Engineer: The target is S-protein homolog 24-like from Cornus florida, possibly just one domain of it: MVESDTITQLQVSVINNLGDNTSLTGHCRSPDRDIGIQTVEFGAGFGWNVDVVVRKSEAYYCELSSGKLHGHFGLFETARDYGRCGGGGGGGGGGGCVWRVDWDGLYLYVKKSDDYVLQFRWP

The starting nanobody, numbered sequentially along its chain, is: QVQLQESGGGLVQPGGSLTLSCAASGYLFGFNTLGWFRQAPGKENEGVAAIRWVGGITTYADSVKGRFTISRDNAKDTVYLRMNSLKPEDTAIYYCASFPKFSLSVSDVDYWGQGTQVTVSS

Predicted complex (target, then binder):
């Protein structure tokens, strides 16, 4: 249970869009929270909730790998992401930060354009 | 912990139209898929249409392409199946379903709705 001054919860989702017969492994952590190691097949995803708290910043960094692809990416940071991800839908689904992992990099869903936009390339 | 409630089923004449709704409650992530499956008398359950909750990609069974449209309204946490040019062969119990992988496979389904009957009869 987070503090009584929680503003909202935001979802973070990570989708394996690498192609048939791929497996995406992710290990996402903040200084205070470890989401655990997740492995998902092509077309599937994993995710977690972030409690957004008044005057407290959160940051989640994820180690992602699939075959020879490997990288470390900030997939949630309050200052960067609260506004652009926080307009999500109601309690039944949708909204939040939705990342799509492609062979050339990581894309974030942008509601305004209804499209995924490249944010990071693989190193 | 996802709950799915279908509505909009009923009796309709061949050539007619009907729209099914599926209200979702609980936690759905943007990676989730929502879809419609149906089971006709004497037949196996089959995928009809599916949509990725965020990003909106869709897929359809060949038997319904051009006649059925799946859509979503994220503000209402609701998925729709608009069914046009209905045929007696479309008679079935229609189930809303959610699952973590983008597919039309029954084996990928995590959560099922209760089902709604669609009957196409003259």

Analyst: All structures and effects described here come from computation, and none from experiment.

Engineer: What happens to the starting binder with leucine in place of Phe31 in CDR1 and phenylalanine in place of Trp53 in CDR2?

Analyst: That variant is predicted to bind far more weakly, and has no reliable placement on the target. In the starting design, our reference, Phe31 lies against the target's Ser13, Ile15, Gly45 and Phe46. Trp53 rests on the target's Gly93 and Gly94 and hydrogen-bonds to the Gly93 backbone. Leucine gives up a flat ring and phenylalanine lacks tryptophan's hydrogen-bond donor, so either mutation could be responsible.

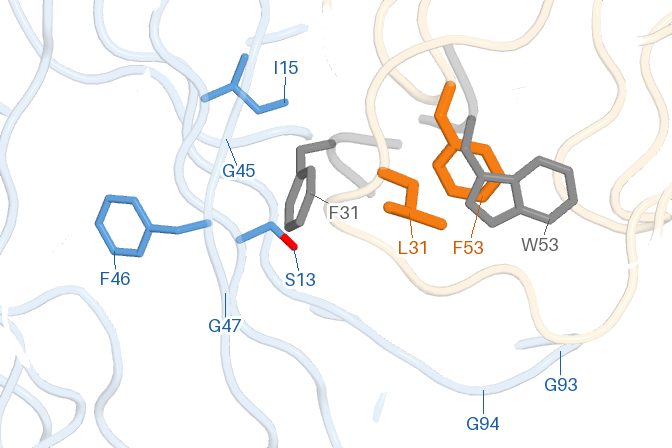
Leucine in place of Phe31 and phenylalanine in place of Trp53 near the target's Ser13, Ile15, Gly45 and Gly93, with old side chains gray, new ones orange and target residues blue. Dashes in these pictures mark polar contacts in a single prediction; a bond that most other predictions lack is treated as absent in the text.

Engineer: What about alanine in place of Tyr27 in CDR1, with tyrosine in place of Phe99 in CDR3?

Analyst: This pair is predicted to bind more tightly and becomes the reference. The binder's Tyr27 only grazes the target's Gln9, Gln11 and Asn49, while Ala27 makes no lasting contact, and neither does either residue at binder position 99. The binder's Trp53 and Asp77 even lose their contacts with the target's Gly93 and Gly92, respectively. The contacts don't explain the gain, and neither mutation can be credited alone.

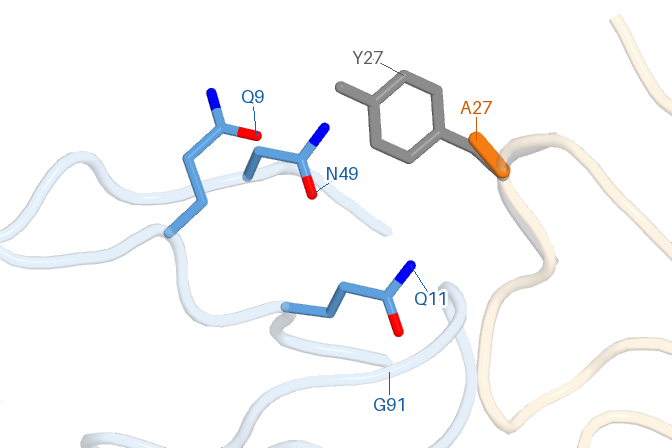
Alanine in place of Tyr27, with the target's Gln9, Gln11 and Asn49.

Engineer: Keeping both, what does tryptophan in place of Phe29 in CDR1 do?

Analyst: Tighter binding is predicted, so Trp29 joins Ala27 and Tyr99 in the reference. Both the old and the new ring sit against the target's Gln11, Gly47 and Trp48. Glycine has no side chain, so the strand surface at Gly47 plausibly has room for a broad ring, and tryptophan may cover it more fully. The backbone hydrogen bond from the binder's Val54 to the target's Tyr116, seen in the starting design, is also regained.

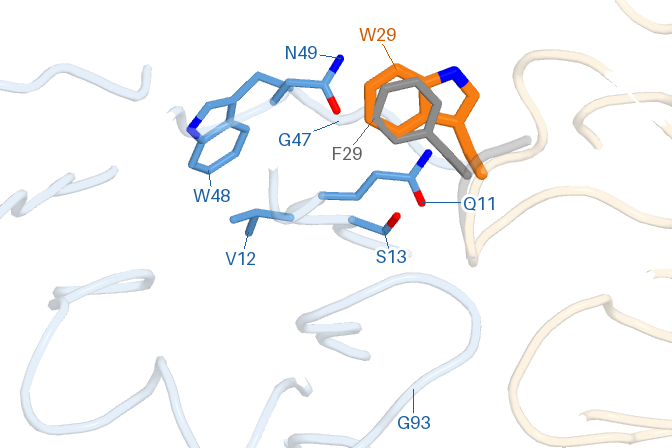
Tryptophan in place of Phe29, with the target's Gln11, Gly47 and Trp48.

Engineer: And asparagine in place of the binder's Phe31?

Analyst: Predicted binding is far weaker, with no dependable bound arrangement, and the reference stays. A short polar amide probably cannot replace the ring's nonpolar contact with the target's Ile15 and its cover over Gly45 and Phe46.

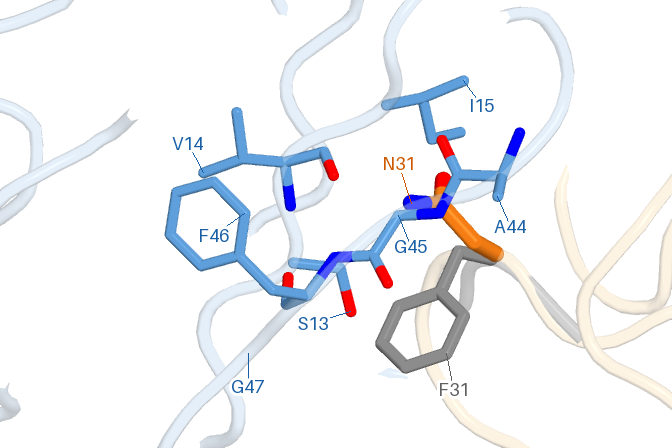
Asparagine in place of Phe31, laid onto the reference pose, with the target's Ser13, Ile15, Gly45 and Phe46.

Engineer: How does leucine in place of Gly55 in CDR2 fare?

Analyst: It is predicted to bind more weakly and is not kept. Gly55 only brushes the target's Tyr109 and Tyr116, whereas Leu55 meets its Ile15, Asn17, Gly43 and Arg100 in a shifted pose. The binder's Val54 gains packing against the target's Ile15 and Tyr116, and the binder's Ile57 reaches the target's Phe42. But the binder's Phe31 and Arg52 both come off Ile15, and its Leu28 loses a backbone hydrogen bond to the target's Gln11. The added bulk seems to displace interactions worth more than the new ones.

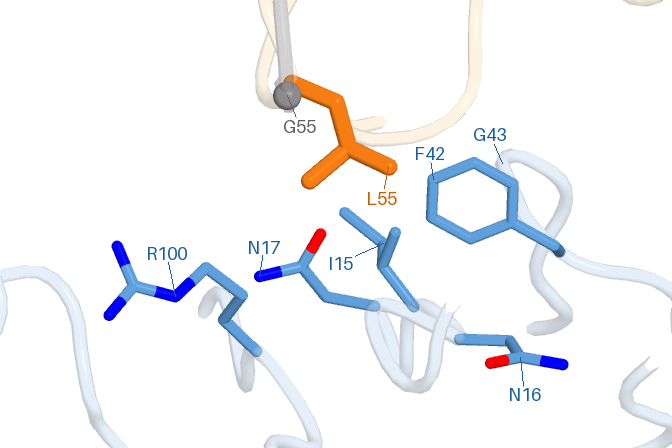
Leucine in place of Gly55, with the old binder laid onto the new pose, near the target's Ile15, Asn17, Gly43 and Arg100.

Engineer: Suppose the binder has leucine in place of Gly55 together with tyrosine in place of Ala27?

Analyst: Compared with the reference, this too is predicted to bind more weakly. Unlike alanine, Tyr27 leans on the target's Gln11, and the binder's Trp29 adds contact with the target's Asn49. Yet the pose shifts again, Leu55 finds the same partners, and the binder's Leu28, Phe31 and Arg52 suffer the same losses. That repetition points to Leu55, with the restored tyrosine unable to compensate.

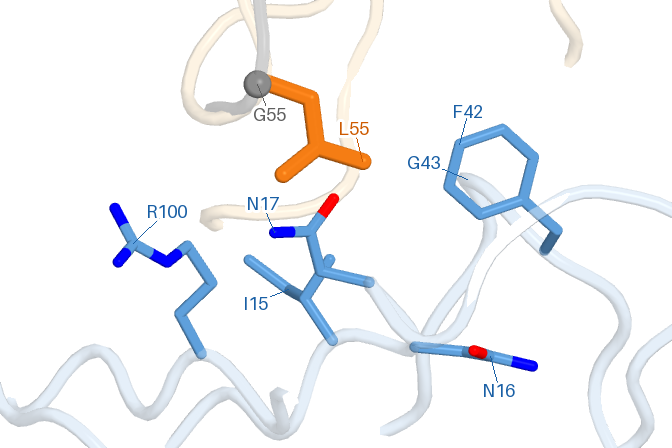
Leucine in place of Gly55, with the old binder laid onto the new pose, beside the target's Ile15, Asn17, Phe42 and Arg100.

Engineer: What if tyrosine in place of Ala27 is paired with arginine in place of Ser105 in CDR3?

Analyst: The variant is predicted to bind far more weakly, and its position on the target becomes uncertain. Neither original residue holds a stable contact with the target, so the contacts offer no explanation. Tyr27 is compatible with a defined pose in other designs, which casts suspicion on the long, charged Arg105 without isolating it.

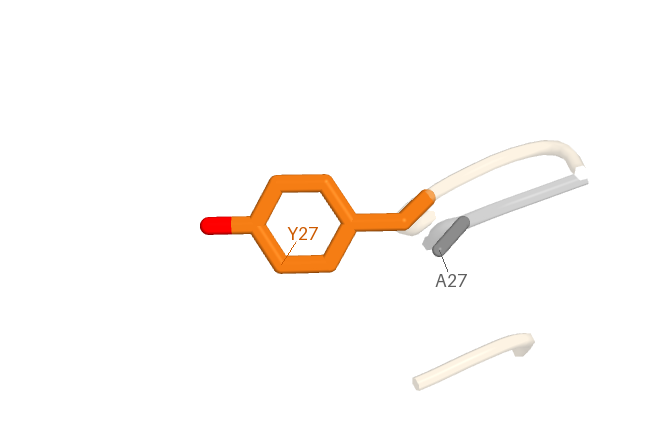
Tyrosine in place of Ala27, laid onto the reference pose, with no target residue near enough to draw.

Engineer: What comes of glutamine in place of the binder's Phe31?

Analyst: Far weaker binding is predicted, with no trustworthy pose. Glutamine reaches farther than asparagine, but it is still flexible and polar. Length alone apparently does not replace a ring between the target's Ile15 and Gly45.

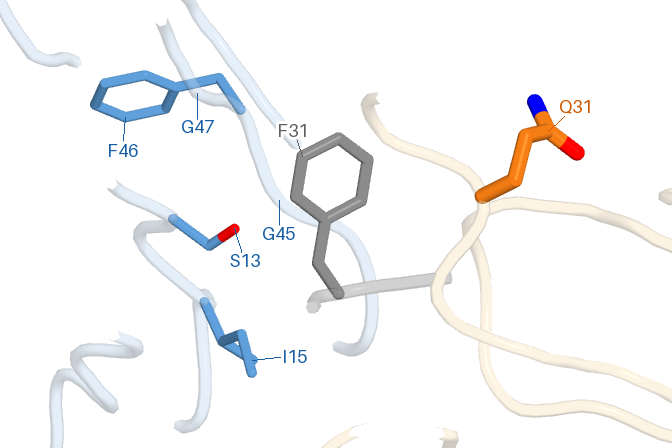
Glutamine in place of Phe31, laid onto the reference pose, with the target's Ser13, Ile15, Gly45 and Phe46.

Engineer: How about tyrosine in place of Phe31 in CDR1 and isoleucine in place of Val54 in CDR2?

Analyst: Together they are predicted to bind far more weakly, leaving no credible docked arrangement. In the reference, Val54 nestles against the target's Val98 and Tyr109 while its backbone bonds to Tyr116. Isoleucine adds a carbon there, and tyrosine adds a hydroxyl to the ring at binder position 31. Either could crowd a close fit, but this variant cannot tell us which.

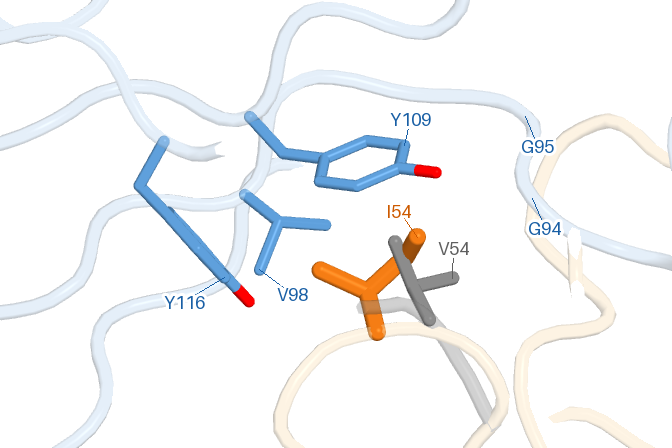
Isoleucine in place of Val54, with the target's Val98, Tyr109 and Tyr116.

Engineer: And aspartate in place of the binder's Phe31?

Analyst: This one is predicted to bind far more weakly, and no convincing pose emerges. Aspartate removes the ring and brings a negative charge toward the target's Ile15 and Phe46. Shielding that charge from water would probably be costly, since none of the ring's partners is positively charged.

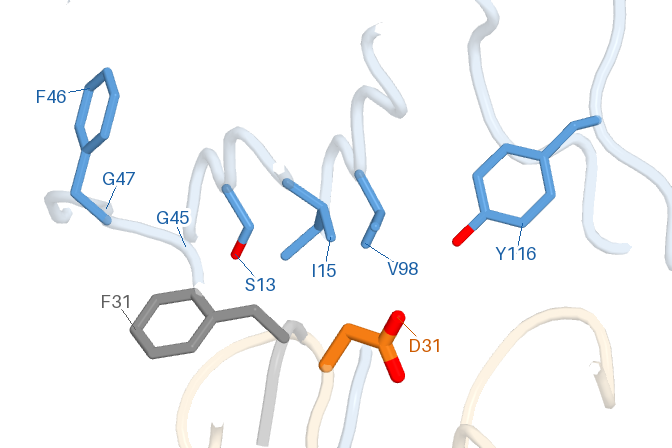
Aspartate in place of Phe31, with the target's Ser13, Ile15, Gly45 and Phe46.

Engineer: In CDR3, what follows from histidine in place of Lys101 and tyrosine in place of Phe102?

Analyst: The prediction is weaker binding, so the reference stands. Lys101 lies along the target's Glu41 and forms a salt bridge with it, whereas the shorter, mostly neutral histidine sits against the target's Ala44 instead. Phe102 makes a backbone-to-backbone hydrogen bond with the target's Gly43, which Tyr102 only skims. The binder's Arg52 also leaves the target's Ile15. Both lost polar links could matter, though their shares cannot be separated.

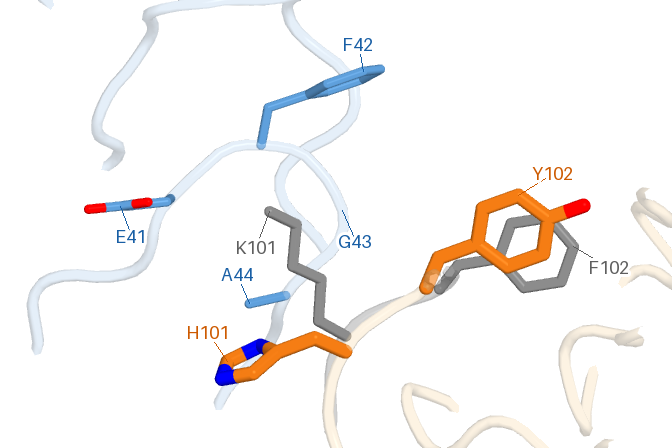
Histidine in place of Lys101 and tyrosine in place of Phe102, with the target's Glu41, Gly43 and Ala44.

Engineer: What does alanine in place of Gly30 in CDR1 do?

Analyst: With that mutation the binder is predicted to bind more weakly. The backbone of Gly30 hydrogen-bonds to the target's Ser13, while Ala30 lacks that bond and touches the target's Val98. Glycine may allow a close approach or a backbone shape that even a methyl group disturbs.

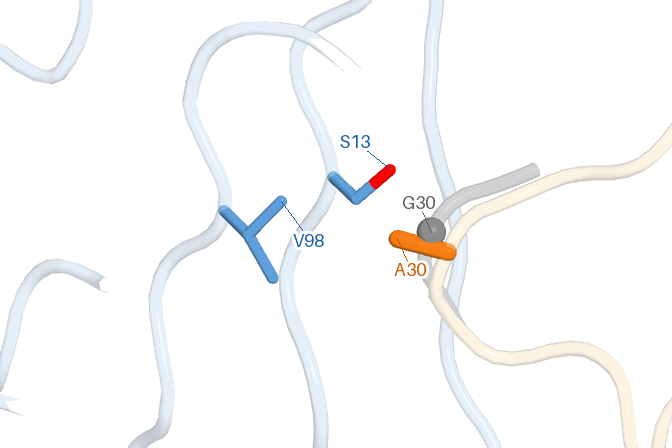
Alanine in place of Gly30, with the target's Ser13 and Val98.

Engineer: And glutamine in place of Leu28 in CDR1, with histidine in place of Phe102 in CDR3?

Analyst: Binding is predicted to be far weaker, and the complex has no well-defined arrangement. Both original residues bond through their backbones, Leu28 to the target's Gln11 and Phe102 to its Gly43. The new residues could in principle do the same, so the contacts don't explain the loss. The nonpolar side chains may help shape their loops, but neither mutation is isolated.

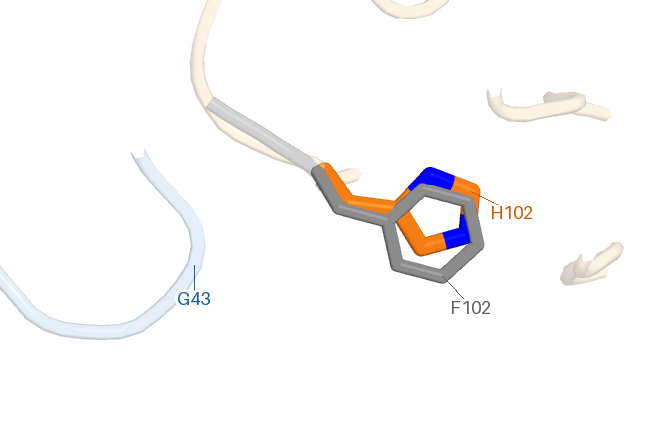
Histidine in place of Phe102, laid onto the reference pose, with the target's Gly43.

Engineer: What about glutamate in place of Trp29 in CDR1 and proline in place of Val54 in CDR2?

Analyst: That combination is predicted to bind far more weakly and cannot be placed with confidence. Glutamate swaps the broad ring over the target's Gly47 and Trp48 for a charge. Proline restricts the backbone and lacks an amide hydrogen, which could disrupt the bond to the target's Tyr116. Either or both may account for the result.

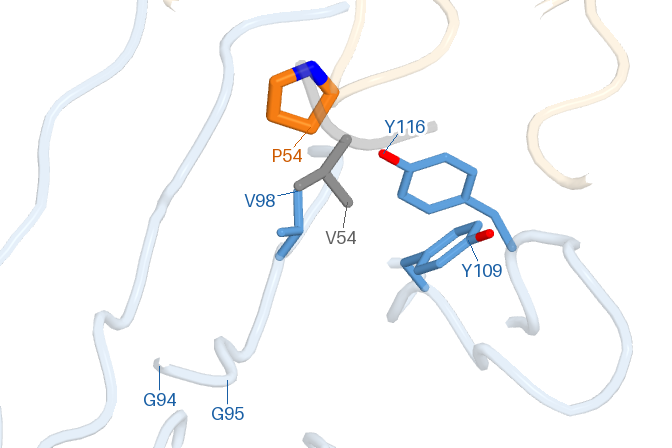
Proline in place of Val54, with the target's Val98, Tyr109 and Tyr116.

Engineer: What does leucine in place of the binder's Phe31 do on its own?

Analyst: It is predicted to bind far more weakly, again without a reliable pose. This mutation could therefore explain the earlier loss alongside Phe53, whose own effect remains unknown. Nonpolar character seems insufficient here: branched leucine probably cannot lie across the target's Gly45 and Phe46 as a flat ring does.

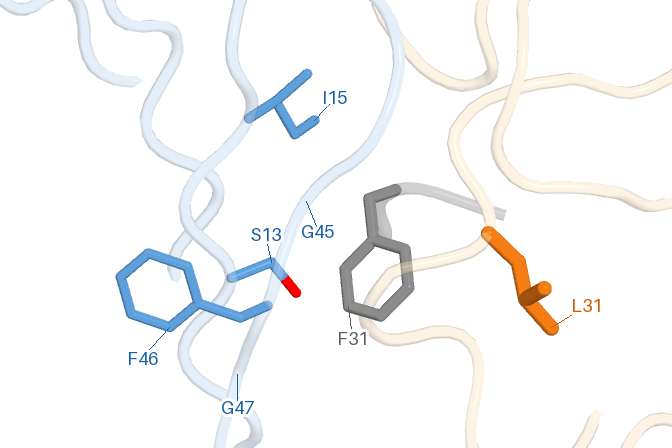
Leucine in place of Phe31, with the target's Ser13, Ile15, Gly45 and Phe46.

Engineer: And arginine in place of the binder's Phe31?

Analyst: Much weaker binding is predicted, with the placement left unresolved. Arginine has a flat tip, but it is charged and sits on a long, flexible chain. Like the other replacements, it presumably fails to match phenylalanine's fit against the target's Ser13, Ile15, Gly45 and Phe46.

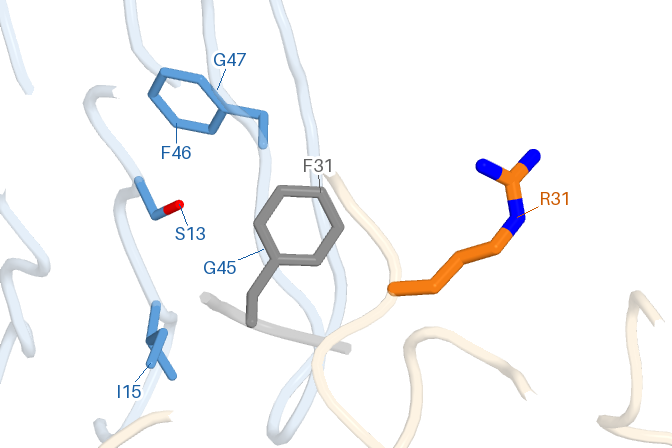
Arginine in place of Phe31, laid onto the reference pose, with the target's Ser13, Ile15, Gly45 and Phe46.

Engineer: Which design comes out best overall?

Analyst: The one with alanine in place of Tyr27, tryptophan in place of Phe29 and tyrosine in place of Phe99. It is predicted to bind far more tightly than the starting design, with moderate confidence in the modelled interface. Its sequence is: QVQLQESGGGLVQPGGSLTLSCAASGALWGFNTLGWFRQAPGKENEGVAAIRWVGGITTYADSVKGRFTISRDNAKDTVYLRMNSLKPEDTAIYYCASYPKFSLSVSDVDYWGQGTQVTVSS

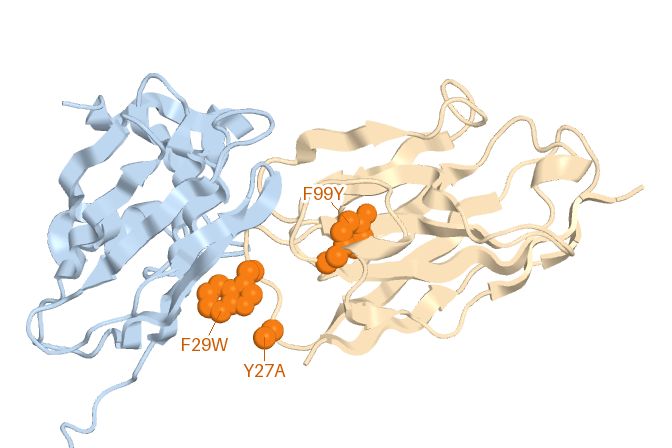
The whole final complex, with the target pale blue, the binder pale orange and the side chains that differ from the start as orange spheres.

Engineer: So what does this target want from a binder?

Analyst: The predictions favor aromatic rings from CDR1 laid across the target's strands: tryptophan at binder position 29 over Gln11, Gly47 and Trp48, and phenylalanine at 31 over Ser13, Ile15, Gly45 and Phe46. Beside them, the binder's Leu28 and Gly30 supply backbone hydrogen bonds to the target's Gln11 and Ser13.

In CDR2, the favored design keeps Arg52 against the target's Ile15 and bonded to the Gly43 backbone, and compact Val54 against the target's Val98 and Tyr109 and bonded to Tyr116. In CDR3, it keeps Lys101 paired with the target's Glu41 and Phe102 bonded to Gly43. Support for Val54, Leu28, Lys101 and Phe102, as for Ala27 and Tyr99, comes from paired mutations, and Arg52 is never varied.

Above all, the predictions argue against polar, charged or leucine replacements for the binder's Phe31. They also disfavor adding bulk at its Gly30 or Gly55, where new contacts come at the expense of the existing fit.